Editing an antibody Fv against a bacterial ribosomal subunit interface protein

The target, the ribosomal subunit interface protein: MQVQINTDKNIKGGVPLSNHVQALLETRLHRYRDRLTRIEAHLSDENGHKSGSGGDDKRCVMEARPRGLHPLAVTHVAGNLDQALTGACEKLERLLESTLSQLDDPRGKPLENFD

The starting Fv: VH: QVQLPESGPRLVKPSETLSLTCSVSGESISSSFRKWTWIRQHPGKGLEWIGNIYGEVFINYSPSLKTRLTISIDTSKNQFYLRLNSATAADTAVYYCARGRITGPTPPTATTIMDVWGQGTTVTVSS VL: DIVMTQSPLSLPVTPGEPASISCRSSQSLVGYFGGNYLDWYLQKPGQSPQLLIYLVSKRFSGVPDRFSGSGSGTYFTLKISRVEAEDVGVYYCMQMDLLPLTFGQGTKVEIK

Co-folded model of the target and the binder:
Amino acid sequence: MQVQINTDKNIKGGVPLSNHVQALLETRLHRYRDRLTRIEAHLSDENGHKSGSGGDDKRCVMEARPRGLHPLAVTHVAGNLDQALTGACEKLERLLESTLSQLDDPRGKPLENFD
Amino acid sequence: QVQLPESGPRLVKPSETLSLTCSVSGESISSSFRKWTWIRQHPGKGLEWIGNIYGEVFINYSPSLKTRLTISIDTSKNQFYLRLNSATAADTAVYYCARGRITGPTPPTATTIMDVWGQGTTVTVSS
Amino acid sequence: DIVMTQSPLSLPVTPGEPASISCRSSQSLVGYFGGNYLDWYLQKPGQSPQLLIYLVSKRFSGVPDRFSGSGSGTYFTLKISRVEAEDVGVYYCMQMDLLPLTFGQGTKVEIK
């Protein structure tokens, strides 16, 4: 699967950020690597208008492209970029699990073993 | 011990393809958190990063070489490859393969280090 | 591309004396997470490069403590507290912040 990372102007992209995202996705989504053609991560800093530290102003949108399906997307907002990435990745893992398990285990009941 | 011997022709004619193999021994090339890397050193000059491959499909190329460059991997042979089309005398160099290892799970302490290098192979592009 | 500029390019040394090499980058090497992504390599005569220091100041496994690194942003220094004969070779800084990865020109350290 291919991984593409996009950032807005408020977030410095680069090798360290790309390495972190790639390592996170490999750790958490490795079992889906043959089911996906692409994962995109879009990182943004939503608001600098509030004074002081904190608030949930880092946003991560993750989009996965399963083979033969429409894209799946999740969003997570958090107080720092690592938390935004981790939260989005967990949401995407759950969405992939539910979506792809339905395809792997058709809605019928498990067949009884007759042979 | 992880070792990364390079191999391939030592002499390449201009306009032909420069092809090199890096054989990985001492670990699986499919090990997680590995960026398998090519670097070259021109005669009497410094080091130039060529590109790397992470996993089987995540490839980065130096922009100056990108139009002529292919990096690939064969996990069954535990090898990765460099192919540079349309070779010129400017491609004469010592070519190194290196292991780029991601050092930790969390920023800012995570980085990539080139912690194992091959011995280098000299390629001359000449008539 | 981030240009890495080393000084000096040639450094004759007397064994037992300290040595210092500087490296400047054309832009900040501070990544989003606050780390400074600058490494040092040594290429001894007839050998492949070997990692000495990463993340400015972290010594790689097996590297003697006479080697130390410091700096931030765009200016970095490698110091050898007491040069030994085995320390001869070409020292390179390298940035790990943006692609393409780029090296300094090298500093040749040799015995006077």

The site centres on target helix residues V15 to T27, with the preceding loop (I11 to G14), the N-terminal strand and helical L81 nearby. Binder residues are marked HC (heavy chain) or LC (light chain) and numbered sequentially along each chain; unmarked residues are the target's. All structures and binding effects here are computed, not measured. Each round edits the current lead, initially the starting Fv, and is compared with it.

1. Does LC Y32R damage binding to the target? It does; predicted binding suffers badly. The CDR-L1 tyrosine rests against I11 and L81, whereas the arginine variant cannot be placed reliably. A long, positive side chain may be unwelcome so near K12.

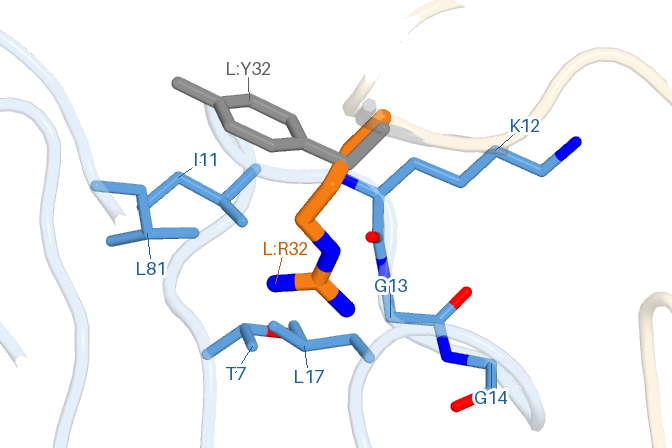
LC Y32R laid onto the earlier pose near I11, K12 and L81, with the old side chain gray, the new one orange and target residues blue. Here and below, any dashes link polar atoms that lie close in one sampled model; the description keeps to bonds found in a majority of the models.

2. With LC V30L, is binding tightened or loosened? Seemingly neither, in the model. The CDR-L1 valine hydrogen-bonds to K12 through its backbone, while leucine keeps no consistent contact. That bond appears dispensable, and the lead stands.

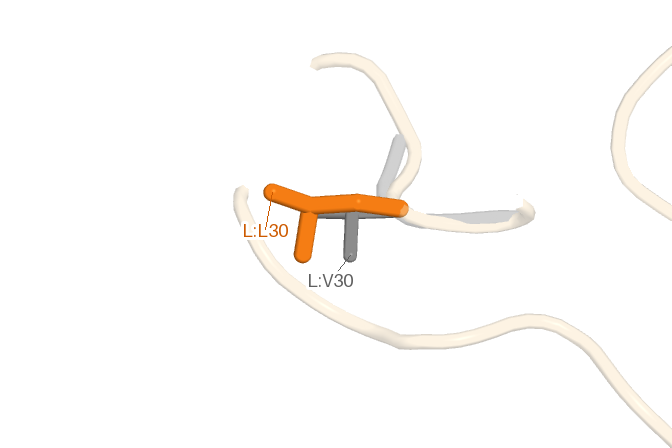
LC V30L, with the old binder laid onto the new pose and no target residue close enough to draw.

3. Does binding drop in the LC G31F, LC L101F variant? Yes, it is predicted to drop steeply. LC G31 only grazes K12, as LC L101 in CDR-L3 does V15, and with both enlarged no dependable pose emerges. Crowding is plausible, but either edit could be responsible.

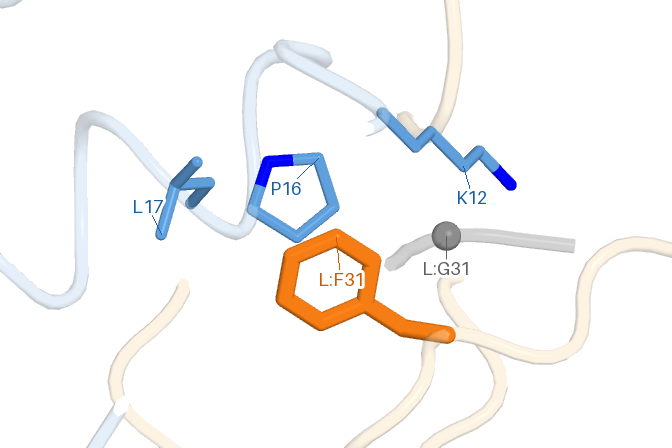
LC G31F near K12, P16 and L17.

4. Suppose LC Y32H were introduced: what would happen to binding? Probably little change, by prediction. Histidine keeps the tyrosine's contacts with I11 and L81, adds K12 and L17, and hydrogen-bonds to the K12 backbone. LC F33 also reaches D82. A smaller polar ring seems to fit, but the extra contacts bring no clear gain and the lead stays.

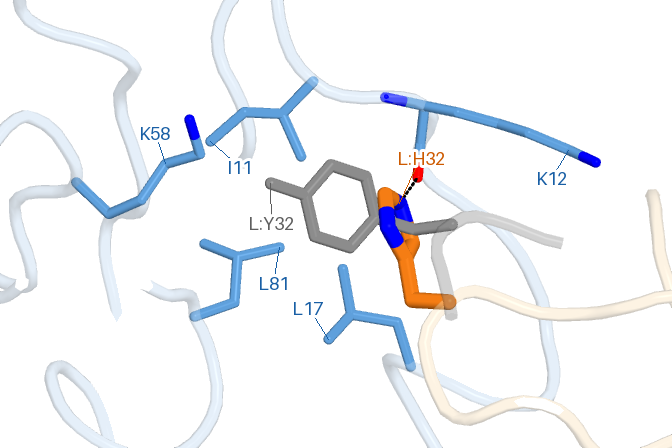
LC Y32H among I11, K12, L17 and L81.

5. How do LC F33W and LC Y37R together affect binding? Very unfavourably: computed binding falls far. In the lead, these CDR-L1 rings cover the helix, LC F33 at L17 and H20 and LC Y37 at P16. The variant has no trustworthy pose, so this round cannot separate added bulk from added charge.

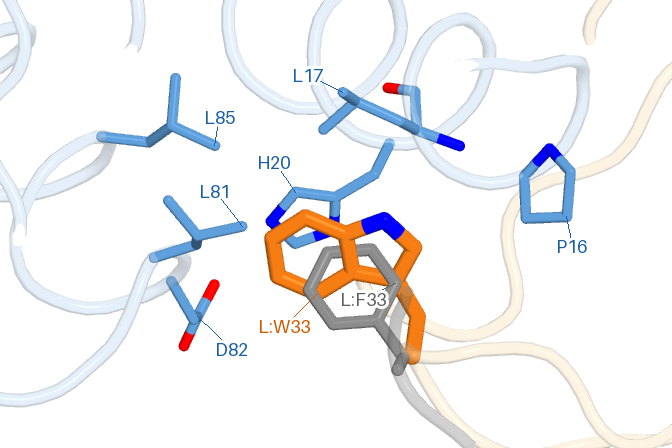
LC F33W near P16, L17, H20 and L81.

6. Does binding survive LC D97V with LC L101W intact? No, it is predicted to weaken greatly. LC D97 in CDR-L3 forms a salt bridge with K12 and a backbone-to-backbone hydrogen bond with V15, which LC L101 just brushes. No reliable pose remains. Valine cannot pair with the lysine's charge, though the bulky tryptophan may also be at fault.

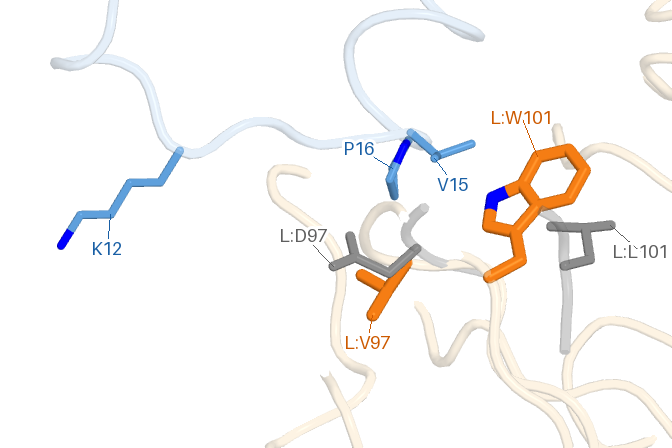
LC D97V and LC L101W near K12, V15 and P16.

7. Do LC L99V and LC L101Y damage binding? They do; modelled binding suffers severely. LC L99 lies against V15, with LC L101 at the fringe, and the variant's placement is uncertain. Shortening one leucine and enlarging the other may spoil this hydrophobic fit. Every aromatic at LC 101 so far has fared badly, but always alongside another edit.

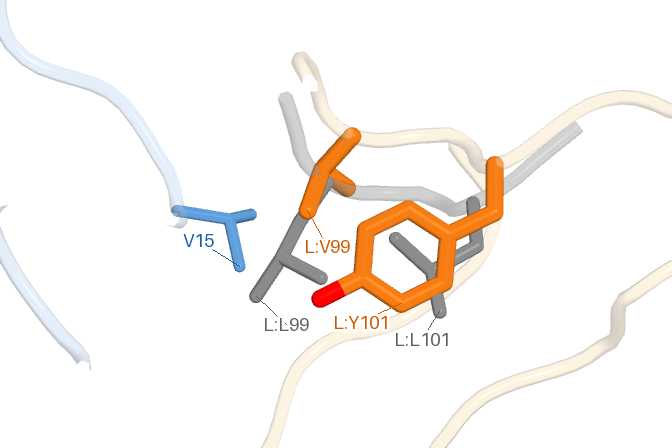
LC L99V and LC L101Y beside V15.

8. With HC F33Y and LC F33W, is binding tightened or loosened? Neither, by the look of the prediction. In CDR-H1, tyrosine keeps the A23 contact and its hydroxyl bonds to T27. The LC tryptophan retains L17 and H20 and adds L81. The lead stays, but tryptophan's acceptance here casts suspicion on LC Y37R in round 5.

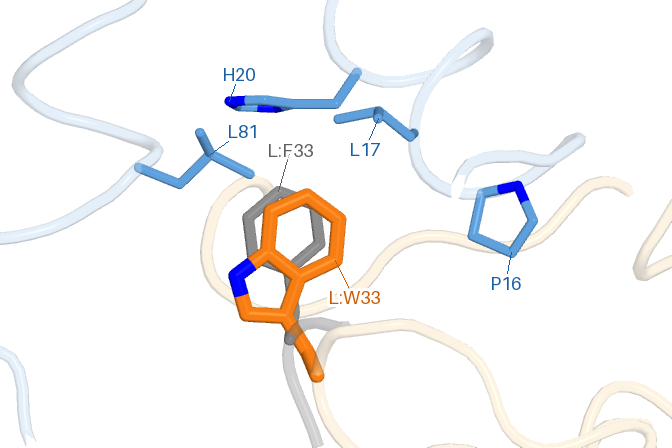
LC F33W against P16, L17, H20 and L81.

9. Does binding drop with HC Y54H and LC L98F? Yes, the computed binding drops. HC Y54 in CDR-H2 leans on Q22 and hydrogen-bonds to E26; the shorter histidine touches and bonds to Q22 but loses E26. LC L98 in CDR-L3 skims G13 to V15, whereas phenylalanine presses on K12 to G14. Lost reach or added bulk could explain the decline.

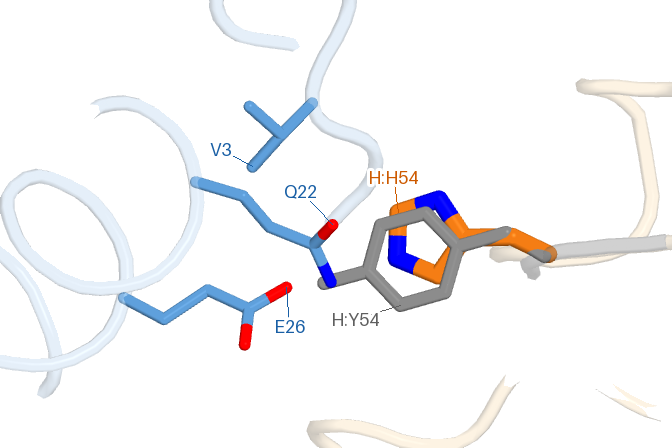
HC Y54H near V3, Q22 and E26, with the old binder laid onto the new pose.

10. What would happen to binding if LC G31E were introduced? It is expected to weaken sharply. The glycine only just meets K12, and although glutamate might seem a natural partner for lysine, no convincing pose results. Together with round 3, this suggests the loop needs glycine's small size or backbone freedom.

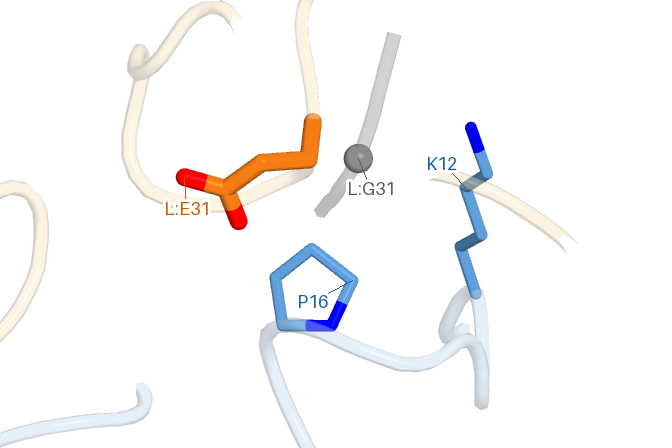
LC G31E near K12 and P16.

11. What is the effect of HC T112L on binding? Favourable: predicted binding improves. The CDR-H3 threonine hydrogen-bonds to N19, which leucine only brushes. Elsewhere, HC S32 settles against E26, the HC F33 backbone bonds to E26, and HC Y54 bonds to the V3 backbone. The benefit may therefore come indirectly, from how the heavy chain sits. This becomes the current lead.

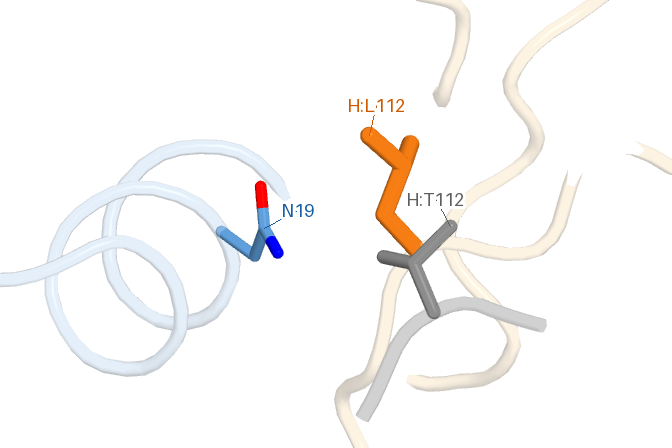
HC T112L beside N19.

12. Does binding survive HC K35R intact? No, it weakens in the model. In the current lead this CDR-H1 lysine hydrogen-bonds to S18 and N19, whereas arginine bonds to Q22. LC Y32 gains contact with I11, but the HC F33 backbone loses its bond to E26. The exchange seems a poor one in this pose, and the lead stays.

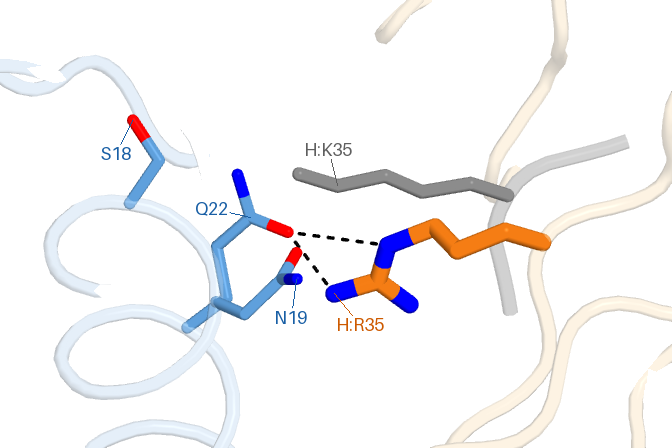
HC K35R near S18, N19 and Q22.

13. Does HC K35R combined with LC Y32D damage binding? It doesn't; predicted binding improves. Arginine again trades S18 and N19 for Q22. Where LC Y32 touched L81, aspartate meets K12 and L17 and hydrogen-bonds to the backbone of K12, G13 and G14. The pose shifts: the LC S28 backbone bonds to K12, LC F33 reaches P16, HC S32 swaps packing against E26 for a hydrogen bond, and HC Y54 leaves V3. Only the aspartate distinguishes this variant from round 12, so it earns the credit in this background, probably because a short carboxylate suits the loop's backbone NH groups. Both edits enter the current lead.

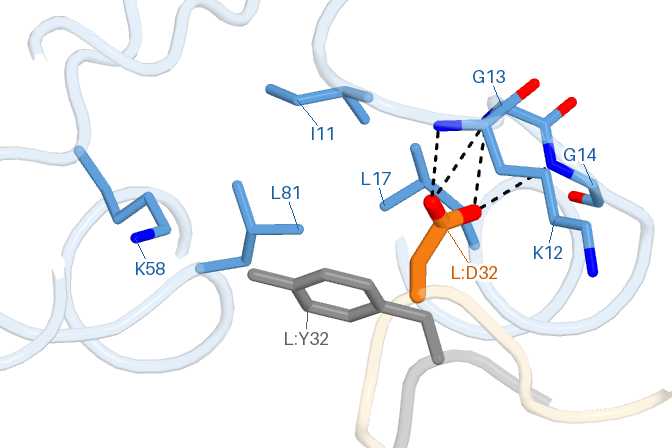
LC Y32D near K12, G13, G14, L17 and L81.

14. With HC Y54F and HC F58L, is binding tightened or loosened? Seemingly neither, as computed. In CDR-H2, HC 54 moves from Q22 to E26, while HC 58 leaves Q2 and V3 for Q22. HC I102 gains N19 and HC F33 loses its packing against E26. These exchanges appear to balance, and the lead stands.

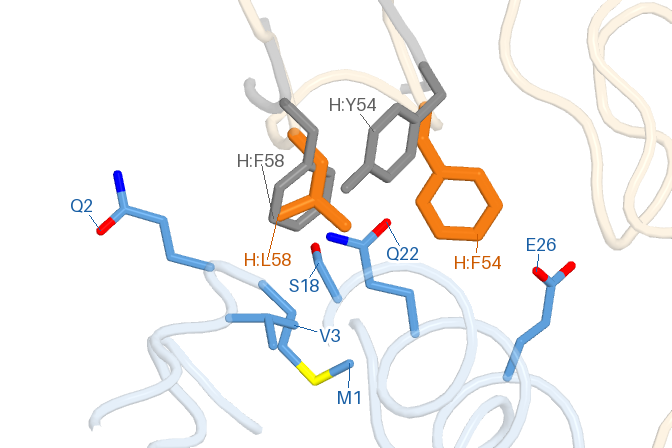
HC Y54F and HC F58L near Q2, V3, Q22 and E26.

15. Does binding drop in the LC Y37M, LC L98Q variant? Yes, a drop is predicted. Methionine still meets P16, but glutamine only skims K12, G14 and V15, where leucine now rests on K12. LC D32 gains packing against G13, while LC M96 loses it at V15 and LC D97 at K12. A looser CDR-L3 or the missing ring could be the cause.

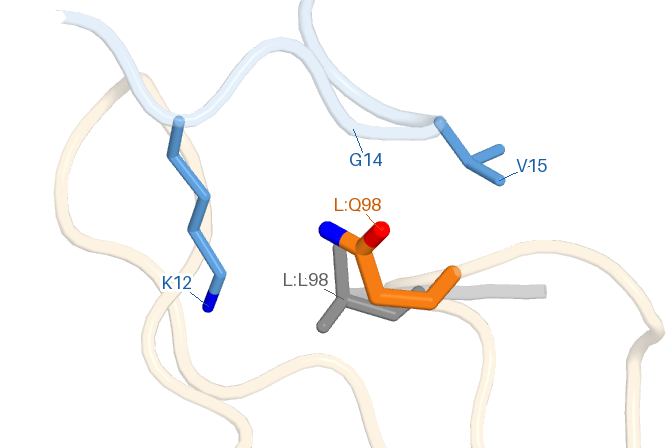
LC L98Q near K12, G14 and V15.

16. Suppose LC Y37R were introduced alone: what would happen? Binding would probably weaken greatly, according to the model. Arginine still touches P16, HC R35 gains a bond to S18, and HC I102 reaches N19, so the contacts do not explain the loss. A flexible, charged chain may be a poor substitute for a ring against proline, which also fits round 5.

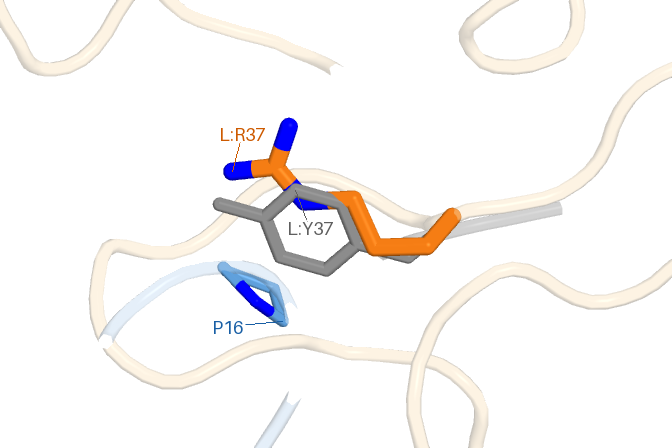
LC Y37R beside P16.

17. How do HC I102S and LC L98Y affect binding? Unfavourably: predicted binding suffers. The CDR-H3 isoleucine lies against F114, while serine finds no lasting contact. The LC tyrosine keeps K12 and adds G14; HC P107 gains D82, but LC D97 no longer nestles against K12. Either lost hydrophobic contact or crowding in CDR-L3 could be responsible.

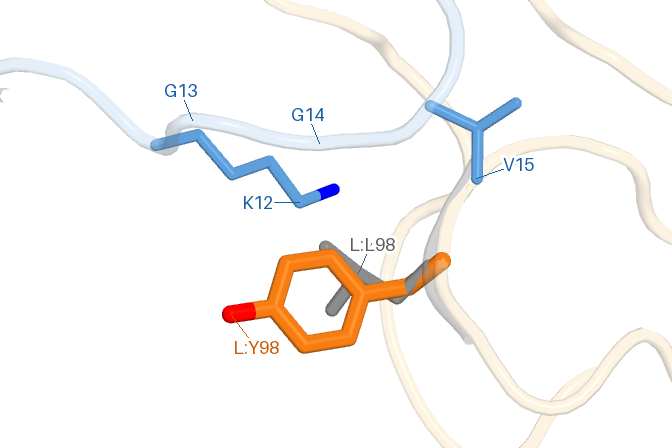
LC L98Y near K12, G13, G14 and V15.

The best design comes from round 13 and carries HC T112L, HC K35R and LC Y32D. It is predicted to bind far better than the start, with moderate confidence in the interface.

Its sequence: VH: QVQLPESGPRLVKPSETLSLTCSVSGESISSSFRRWTWIRQHPGKGLEWIGNIYGEVFINYSPSLKTRLTISIDTSKNQFYLRLNSATAADTAVYYCARGRITGPTPPTATLIMDVWGQGTTVTVSS VL: DIVMTQSPLSLPVTPGEPASISCRSSQSLVGDFGGNYLDWYLQKPGQSPQLLIYLVSKRFSGVPDRFSGSGSGTYFTLKISRVEAEDVGVYYCMQMDLLPLTFGQGTKVEIK

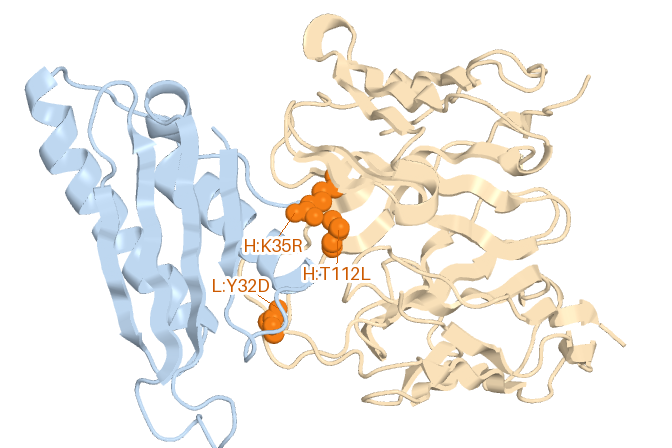
The final complex, with the target pale blue, the binder pale orange and side chains that differ from the start as orange spheres.

The predictions favour a light chain fitted closely to K12 through L17. That means glycine at LC 31, aspartate at LC 32 for the loop backbone, aspartate at LC 97 for K12, and aromatics at LC 33 and LC 37 against the helix. Hydrophobic LC M96 and LC L99 cover V15. Leucine looks safest at LC 98, 99 and 101, though replacements there, as at LC 97, were only tried in pairs.

On the heavy chain, the predictions favour leucine at HC 112 beside N19, and arginine at HC 35 only in company with LC D32. HC S32, HC F33 and HC Y54 hold the helix from Q22 to E26, with some tolerance for similar rings at the latter two. In the final model, HC I102 and HC P105 also meet F114, and HC R34 pairs with D115. Above all, the predictions argue against arginine at LC 32 or LC 37 and against replacing LC G31.